Fitting a minibinder to a SCO family protein

The site on this target, a SCO family protein from the Terrabacteria group, poses a problem of mixed chemistry. Aromatic and aliphatic side chains lie among charged groups and exposed backbone, so a binder has to cover nonpolar surface without stranding polar atoms. Each binding verdict below rests on scoring a predicted interface, so structures and outcomes alike are computed, not measured.

Target sequence: MPGKMRLLFWLGLALLLAACQPYTFKGTEYPEGISAEDFTLTMTEGRPFRLSDQRGKIVLMFFGFTSCPDVCPTTLAEAKRIMEGLGDETENVRFVFITVDPERDTPEQLGQYVSNFHSEIIGLTGTPEELQTVFDAYGIYAAKVPLEGSAAGYTMEHTARVFLVDQDGRLRLSYAFGTPDEDILQDVQYLLR

Starting binder, 83 residues: MSEIKEVVFEGLRLKIFGNAVVFEYRGERYILQIFRVRPVGDNVEYVVMILSEESSESYTLEFPPDTSSEEIAKRVLREFLSQ

Computed backbone of the complex, before any changes:
Amino acid sequence: MPGKMRLLFWLGLALLLAACQPYTFKGTEYPEGISAEDFTLTMTEGRPFRLSDQRGKIVLMFFGFTSCPDVCPTTLAEAKRIMEGLGDETENVRFVFITVDPERDTPEQLGQYVSNFHSEIIGLTGTPEELQTVFDAYGIYAAKVPLEGSAAGYTMEHTARVFLVDQDGRLRLSYAFGTPDEDILQDVQYLLR
Amino acid sequence: MSEIKEVVFEGLRLKIFGNAVVFEYRGERYILQIFRVRPVGDNVEYVVMILSEESSESYTLEFPPDTSSEEIAKRVLREFLSQ
């Protein structure tokens, strides 16, 4: 009987430890105490979007432009799958696409671009000064790169991370380009519990 | 867009803007972000994140309140490069 009692004790302890396993985020975690810098930008339909008005919701933020050949449409296709995977929980999540190229991304073009991926994706623009303040706060590099053989053409070199601000306005997570949408969705679903 | 300051430091070409630095190291692009967290006595606690597609590192440091972002970044980069 002693050997069977020891086995049952260790099995019971192992089950308790497994049941108490903490969740491990898939995204890069920011240390405790970092509040997301507030900002106000303009939605493509003309209404203001203020980050601090989004308390109680998760905000996913991506910085890009509509003339981006690969990174932005890939990321927005992932955003579409995330929003679809949330179902009714989309009311508790915001996905914002902030232009790094306001000169070419007019409100009309930006709005049509994001809506082609999912109707709940929010396009944001602003004055160059307003946008640069946000870029500085979130470490967003954005620079024009001339296209060879085109006098008027350029692309944008820019930071391609997705940032997650939680319901309390904390900068909690970010995701490198190429992070699977199911990993982001899993983290979002965990935070929504 | 705001002016990006370019500086060579410890063999790195730094692009400095606001509270951030972009640089290339060992074939990877890194973003260094500086966050002001809270006052600590006469100093301010900062968290500095250094991020790439492959890695992340964080540093928690204290500096006097008027310490420039460039000075904070250079101090952290010395530690990052010394690994």

Mutations always refer to the binder. Each design is made from the template, the best binder up to that point, and compared with it.

Problem 1. What does L51W, in strand 5, do to the starting binder?

Solution. Predicted affinity is much lower. L51 lies against target R161. Tryptophan keeps that contact and reaches target Y30, but binder Q33 loses its hydrogen bond to Y30. The bulky ring may disturb a neighbouring polar interaction.

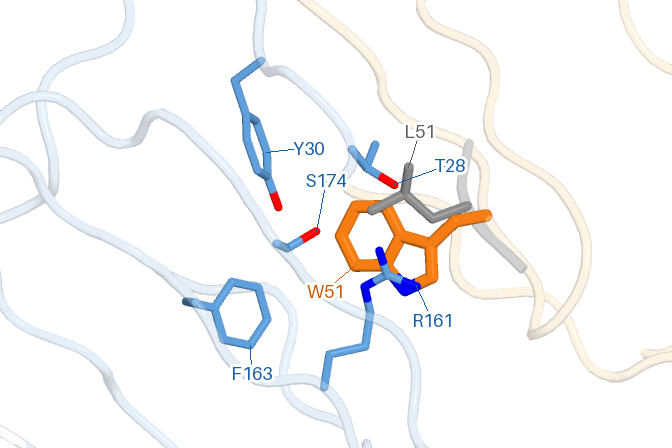
L51W with target T28, Y30, R161 and F163; in the close-ups, old side chains are gray, new ones orange and target residues blue. These views use one predicted model apiece and draw its polar contacts as dashes; a bond that most other predictions lack is treated as absent in the text.

Problem 2. How does F35Y/L51D, in strands 4 and 5, fare?

Solution. The pair is predicted to be severely damaging, and the binder has no reliable placement. In the template, F35 covers target Y30, I34 and L171. Adding a hydroxyl there and a charge at 51 could make both positions costly to bury, though neither can be blamed alone.

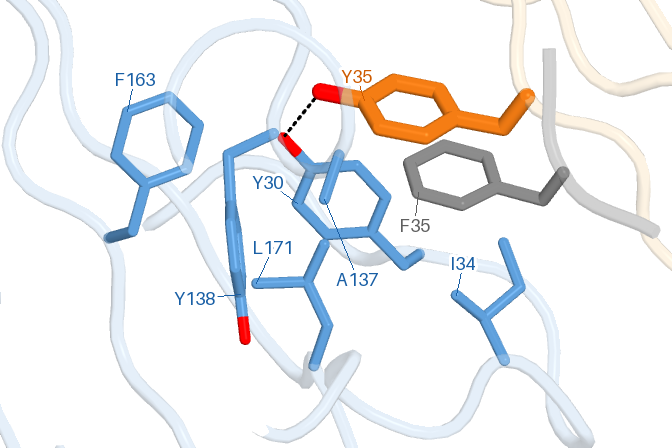
F35Y with target Y30, I34, Y138 and L171.

Problem 3. What follows from E45K, a charge reversal in strand 5?

Solution. It is predicted to boost binding and becomes the template. Neither side chain holds a lasting contact with the target, so the contacts do not explain the gain.

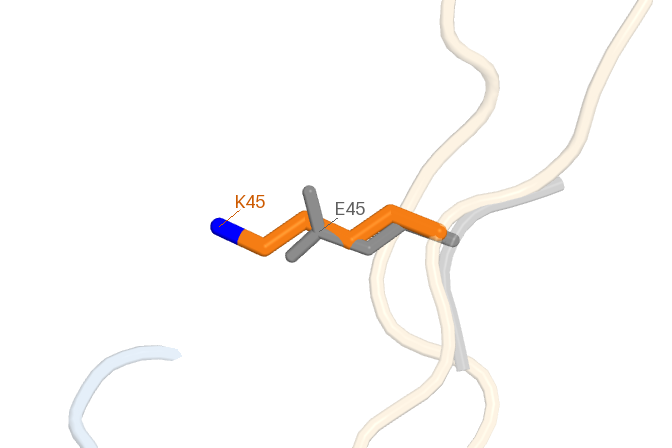
E45K, with no target residue near enough to be drawn.

Problem 4. What is the effect of A20H in strand 3?

Solution. Binding is predicted to diminish sharply. Alanine only grazes target G139, whereas histidine presses against G139 and I140 and hydrogen-bonds to the I140 backbone. However, binder F17 loses touch with G139, and binder R29 loses packing against target E157. The larger residue probably props the surfaces apart.

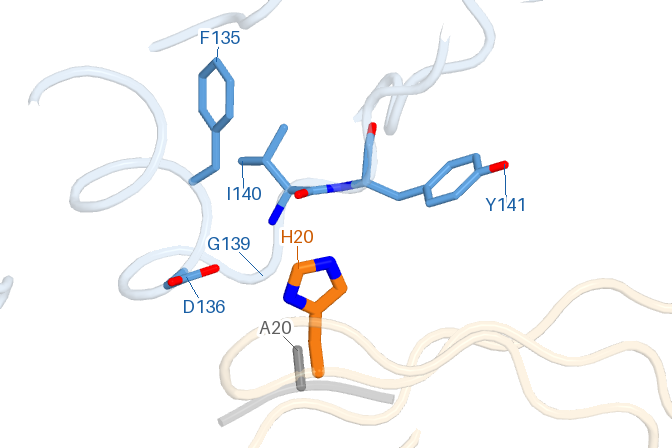
A20H with target G139, I140 and Y141.

Problem 5. How does R29E/L51M, in strands 4 and 5, compare?

Solution. Predicted affinity is lower, and the template stays. R29 forms a salt bridge with target E157, while the like-charged glutamate finds no steady partner. Methionine at 51 trades target R161 for T28 and Y30. Either change could be responsible.

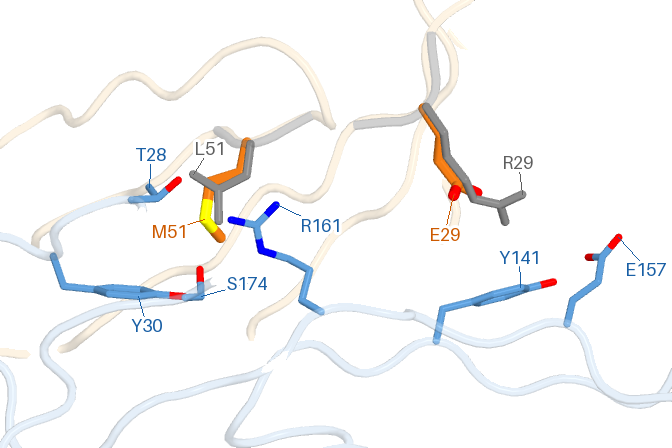
R29E/L51M with target T28, Y30, E157 and R161.

Problem 6. What comes of V22M/Q33W/F35Y, across strands 3 and 4?

Solution. The combination is predicted to be damaging. M22 meets target Y141 as valine did. W33 gives up glutamine's hydrogen bonds to target Y30 and the Y138 backbone, bonds to the A137 backbone instead, and covers the Y30, I34 and L171 patch. Of that patch, Y35 retains only I34, while bonding to the backbone of target S35. The two rings may be competing for one space.

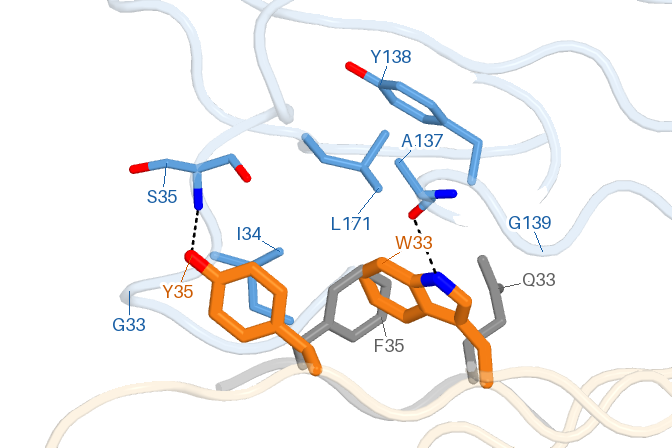
Q33W/F35Y with target I34, S35, A137 and L171.

Problem 7. What happens with K15I/F17K in strand 2?

Solution. Predicted affinity is much higher, and this is the new template. I15 stays against target Y141 but lacks lysine's hydrogen bond to it. F17 lay across target G139, I140 and Y141; K17 keeps Y141 and hydrogen-bonds to the A142 backbone. Binder A20 now reaches I140 and Y141, and binder N19 bonds to the backbone of target D136. Replacing the ring with a slender chain may let this edge of the binder settle closer.

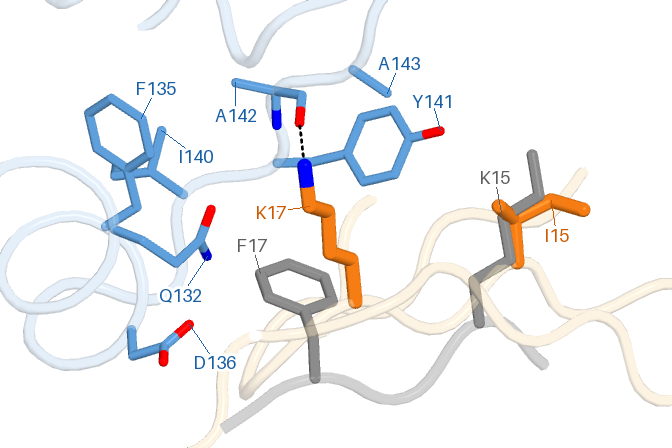
K15I/F17K with target D136, I140, Y141 and A142.

Problem 8. How does I4L/K17L/N19K, in strand 2 and two loops, perform?

Solution. It is predicted to diminish binding. Either residue at 4 just brushes target Y141 and A143. L17 contacts Y141 and A142 but loses the hydrogen bond to the A142 backbone. K19 meets target D136 through its own backbone, without a salt bridge, and binder A20 slips off target I140. The lost bond at 17 is one plausible cause.

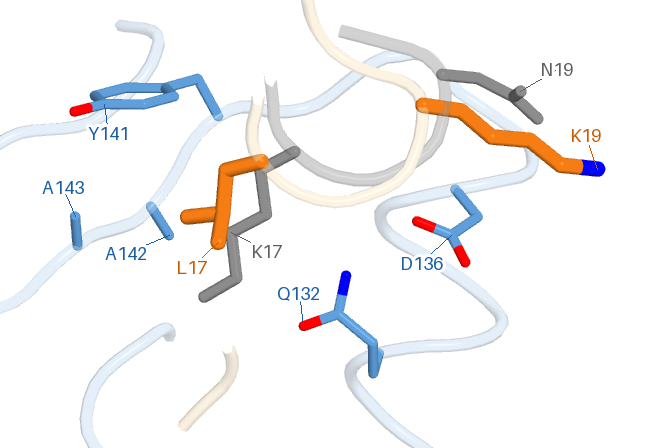
K17L/N19K with target D136, Y141 and A142.

Problem 9. What does I15K, restoring the original lysine, do?

Solution. It is predicted to be tolerated, with about the same affinity, so the template keeps I15. Lysine still lies along target Y141 and adds a salt bridge to E157, while binder S2 loses a hydrogen bond to target D136. Since position 15 makes so little difference, F17K appears to account for the gain in design 7.

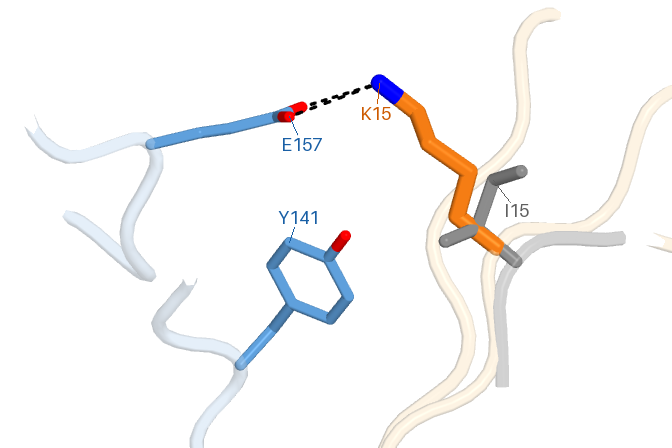
I15K with target Y141 and E157.

Problem 10. What results from N19Q/I31F/M49E, in a loop and strands 4 and 5?

Solution. Predicted affinity is far lower. Q19 remains at target D136, and F31 leans on target Y141 and T159, which isoleucine only skimmed. E49 keeps methionine's contact with target Y30 but loses P31, and binder A20 leaves target I140. Crowding at 31 or a carboxylate against nonpolar surface could each be costly.

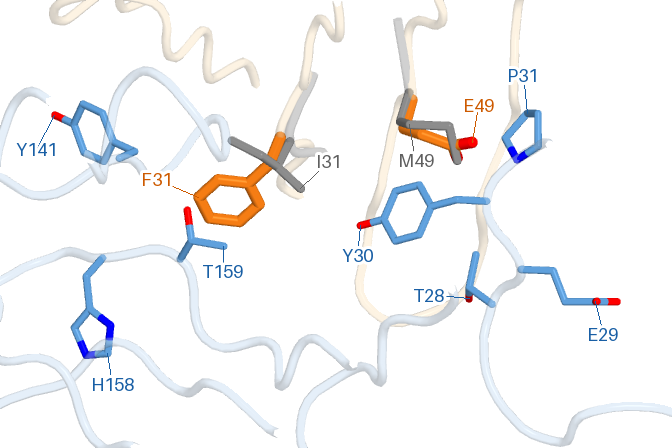
I31F/M49E with target Y30, P31, Y141 and T159.

Problem 11. How about G18R in a loop with I31T/F35I in strand 4?

Solution. Together they are predicted to be highly damaging, and the binder shifts on the target. R18 gains a salt bridge to target D136, but T31 makes no stable contact. I35 holds only target Y30, whereas phenylalanine also covered I34, Y138 and L171. The new ion pair apparently cannot make up for the lost nonpolar cover.

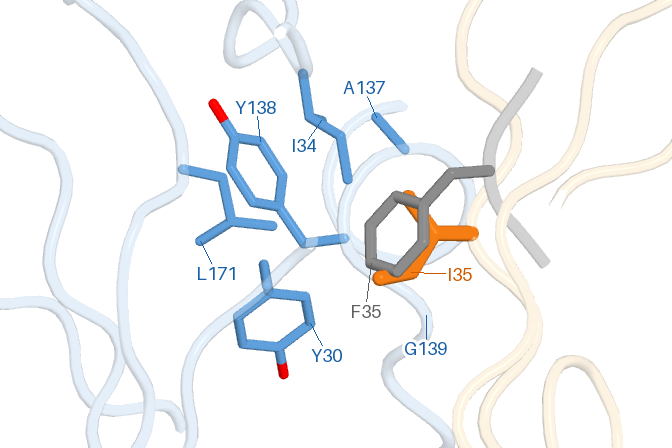
F35I with target Y30, I34, Y138 and L171.

Problem 12. Where does K17E/I31K, in strands 2 and 4, leave binding?

Solution. Predicted affinity falls steeply. Like lysine, E17 touches target Y141 and hydrogen-bonds to the A142 backbone. K31 meets target T159 and bonds to the H158 backbone, while binder A20 loses target I140. The contacts explain little, although an acid facing a site containing D136 and E157, or a partly buried lysine, might be unfavourable.

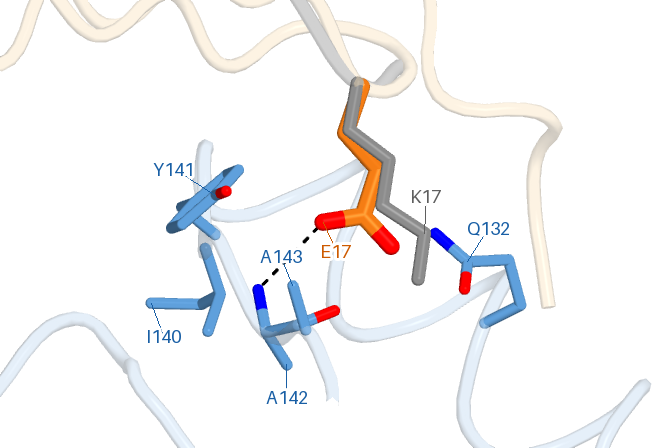
K17E with target I140, Y141 and A142.

Problem 13. What is the outcome of A20V/E53S, in strand 3 and a loop?

Solution. Binding is predicted to diminish greatly. V20 keeps target G139 and Y141 but loses I140, and binder N19 loses its bond to the backbone of target D136. Position 53 is peripheral: glutamate grazes target A176 and F177, serine only A176. Given the histidine result, extra bulk at 20 is the likelier cause.

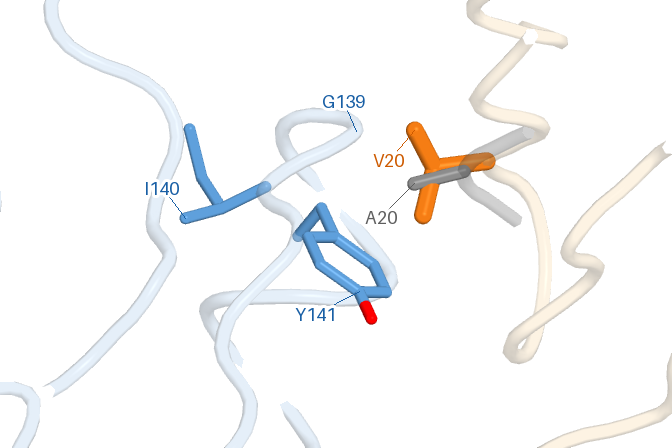
A20V with target G139, I140 and Y141.

Problem 14. What does I15K/F35L/T60I, in strands 2, 4 and 6, bring?

Solution. The set is predicted to be advantageous and becomes the template. K15 again pairs with target E157. L35 covers target Y30, I34, Y138 and L171, just as phenylalanine did. I60 reaches target P31, where threonine had no steady contact, although binder M49 lets go of P31. I15K alone made little difference, so the gain probably comes from F35L, T60I or both.

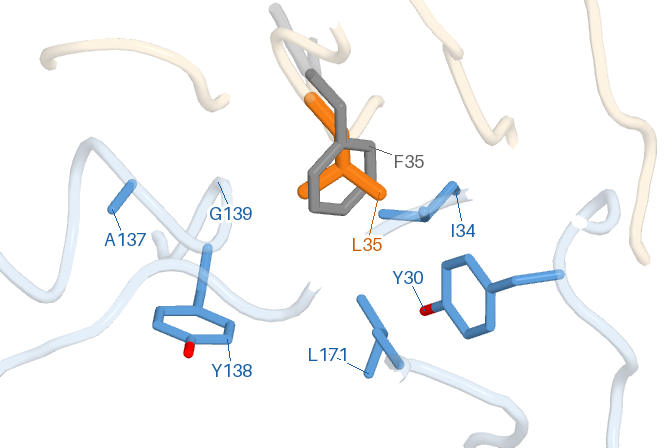
F35L with target Y30, I34, Y138 and L171.

Problem 15. How does L35G/V47I, in strands 4 and 5, measure up?

Solution. Predicted affinity is lower. I47 meets target P31 and I34 as valine did. Glycine, lacking a side chain, leaves only a faint touch on I34 from leucine's whole patch. Uncovering that surface is the likely cost.

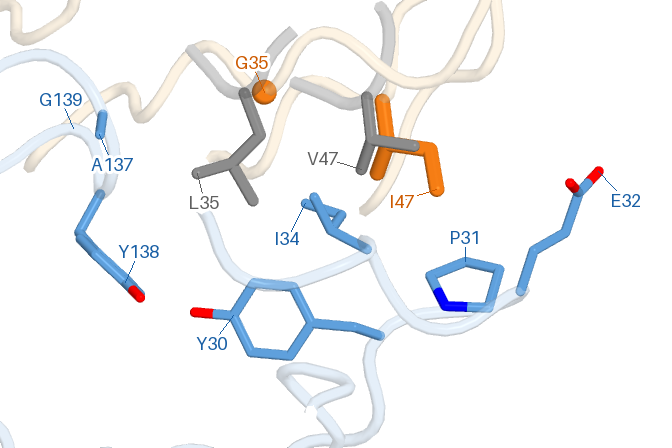
L35G/V47I with target Y30, P31, I34 and Y138.

Problem 16. What changes with S2L/L35K, in the first loop and strand 4?

Solution. This pair is predicted to be damaging. L2 rests against target Q132 as serine did. K35 hydrogen-bonds to the backbone of target A137 but abandons leucine's nonpolar partners, and binder Q33 loses packing against target Y30. A polar bond seems a poor substitute here.

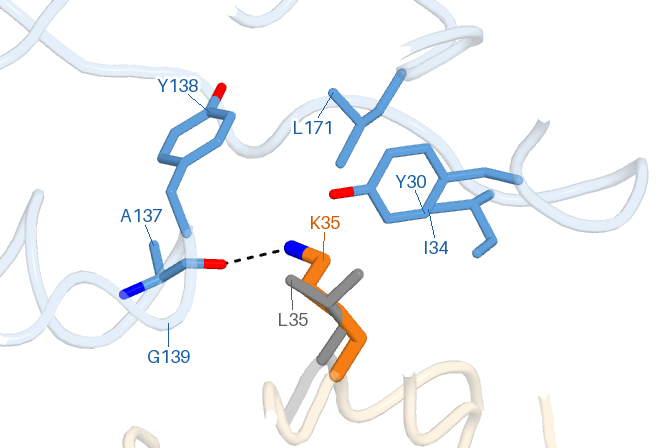
L35K with target Y30, I34, A137 and L171.

Problem 17. What do G18A/V22I, in a loop and strand 3, do?

Solution. Predicted affinity is essentially unchanged, and the template stands. A18 sits more fully against target D136 than glycine did, while binder N19 loses packing there. I22 keeps valine's contact with target Y141 and extends to E157. These small additions seem to fit without helping.

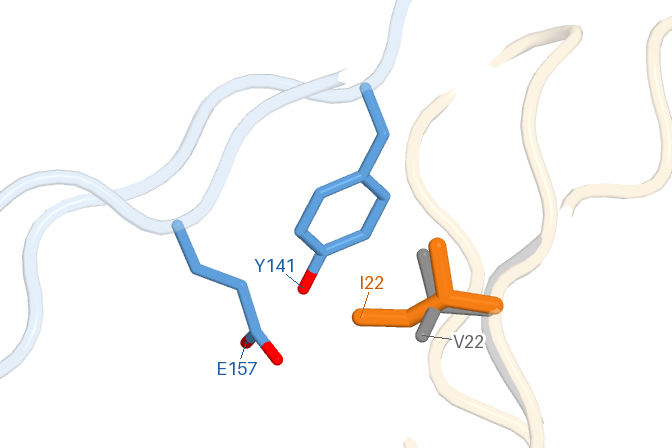
V22I with target Y141 and E157.

Problem 18. What is the result of A20F in strand 3?

Solution. Predicted affinity is far lower, and no dependable binding arrangement emerges. Alanine nestles against target G139, I140 and Y141. As with histidine and valine, the simplest inference is that the side chain is too large.

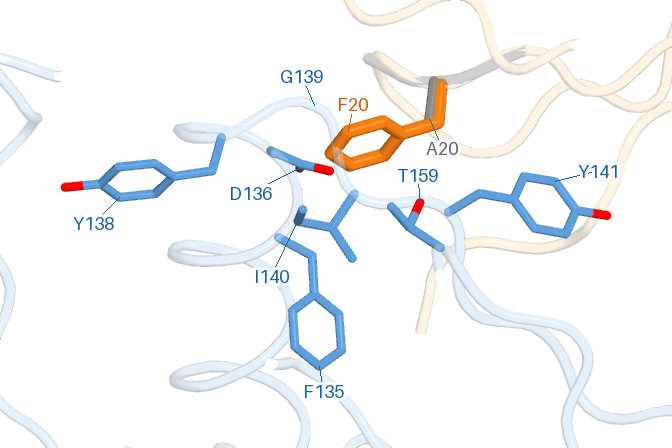
A20F laid onto the template's pose, with target G139, I140 and Y141.

The best binder overall is design 14, which differs from the start by F17K/F35L/E45K/T60I. Its predicted affinity is much higher than the starting binder's, and its interface is modelled with confidence.

Final sequence: MSEIKEVVFEGLRLKIKGNAVVFEYRGERYILQILRVRPVGDNVKYVVMILSEESSESYILEFPPDTSSEEIAKRVLREFLSQ

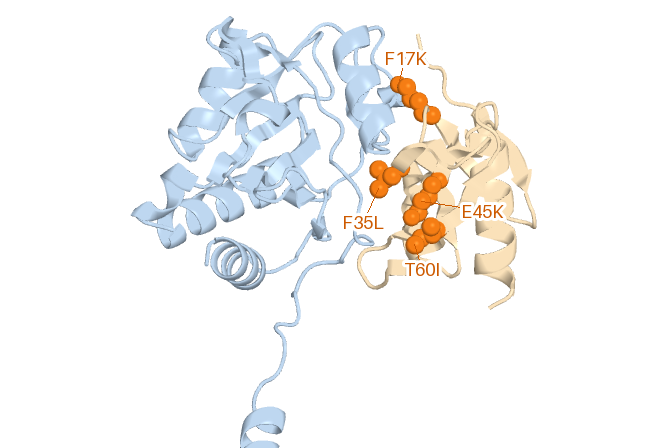
The final complex, with the target pale blue, the binder pale orange and side chains that differ from the start as orange spheres.

The predictions favour a binder that sits close to the target stretch from G139 to A142. That means alanine at binder position 20 and lysine at 17, lying along target Y141 and bonding to the A142 backbone. Positions 15 and 22 also meet Y141 and are more forgiving, accepting lysine or isoleucine at 15 and valine or isoleucine at 22.

They also favour nonpolar cover for target Y30, I34, Y138 and L171, supplied by leucine or phenylalanine at binder position 35, with V47, M49 and I60 around target Y30 and P31. The best design retains binder Q33 for hydrogen bonds to target Y30 and Y138, R29 opposite target E157, I31 against T159 and L51 against R161. Lysine at 45 is preferred to glutamate for reasons the contacts do not reveal.

The clearest things to avoid are bulk at 20 and tryptophan at 51. Designs with tyrosine, isoleucine, glycine or lysine at 35, or any tested replacement at 31, also have lower predicted affinity, though all carry other mutations. At this site, an added hydrogen bond or salt bridge is no guarantee of a predicted gain, especially when the surrounding fit suffers.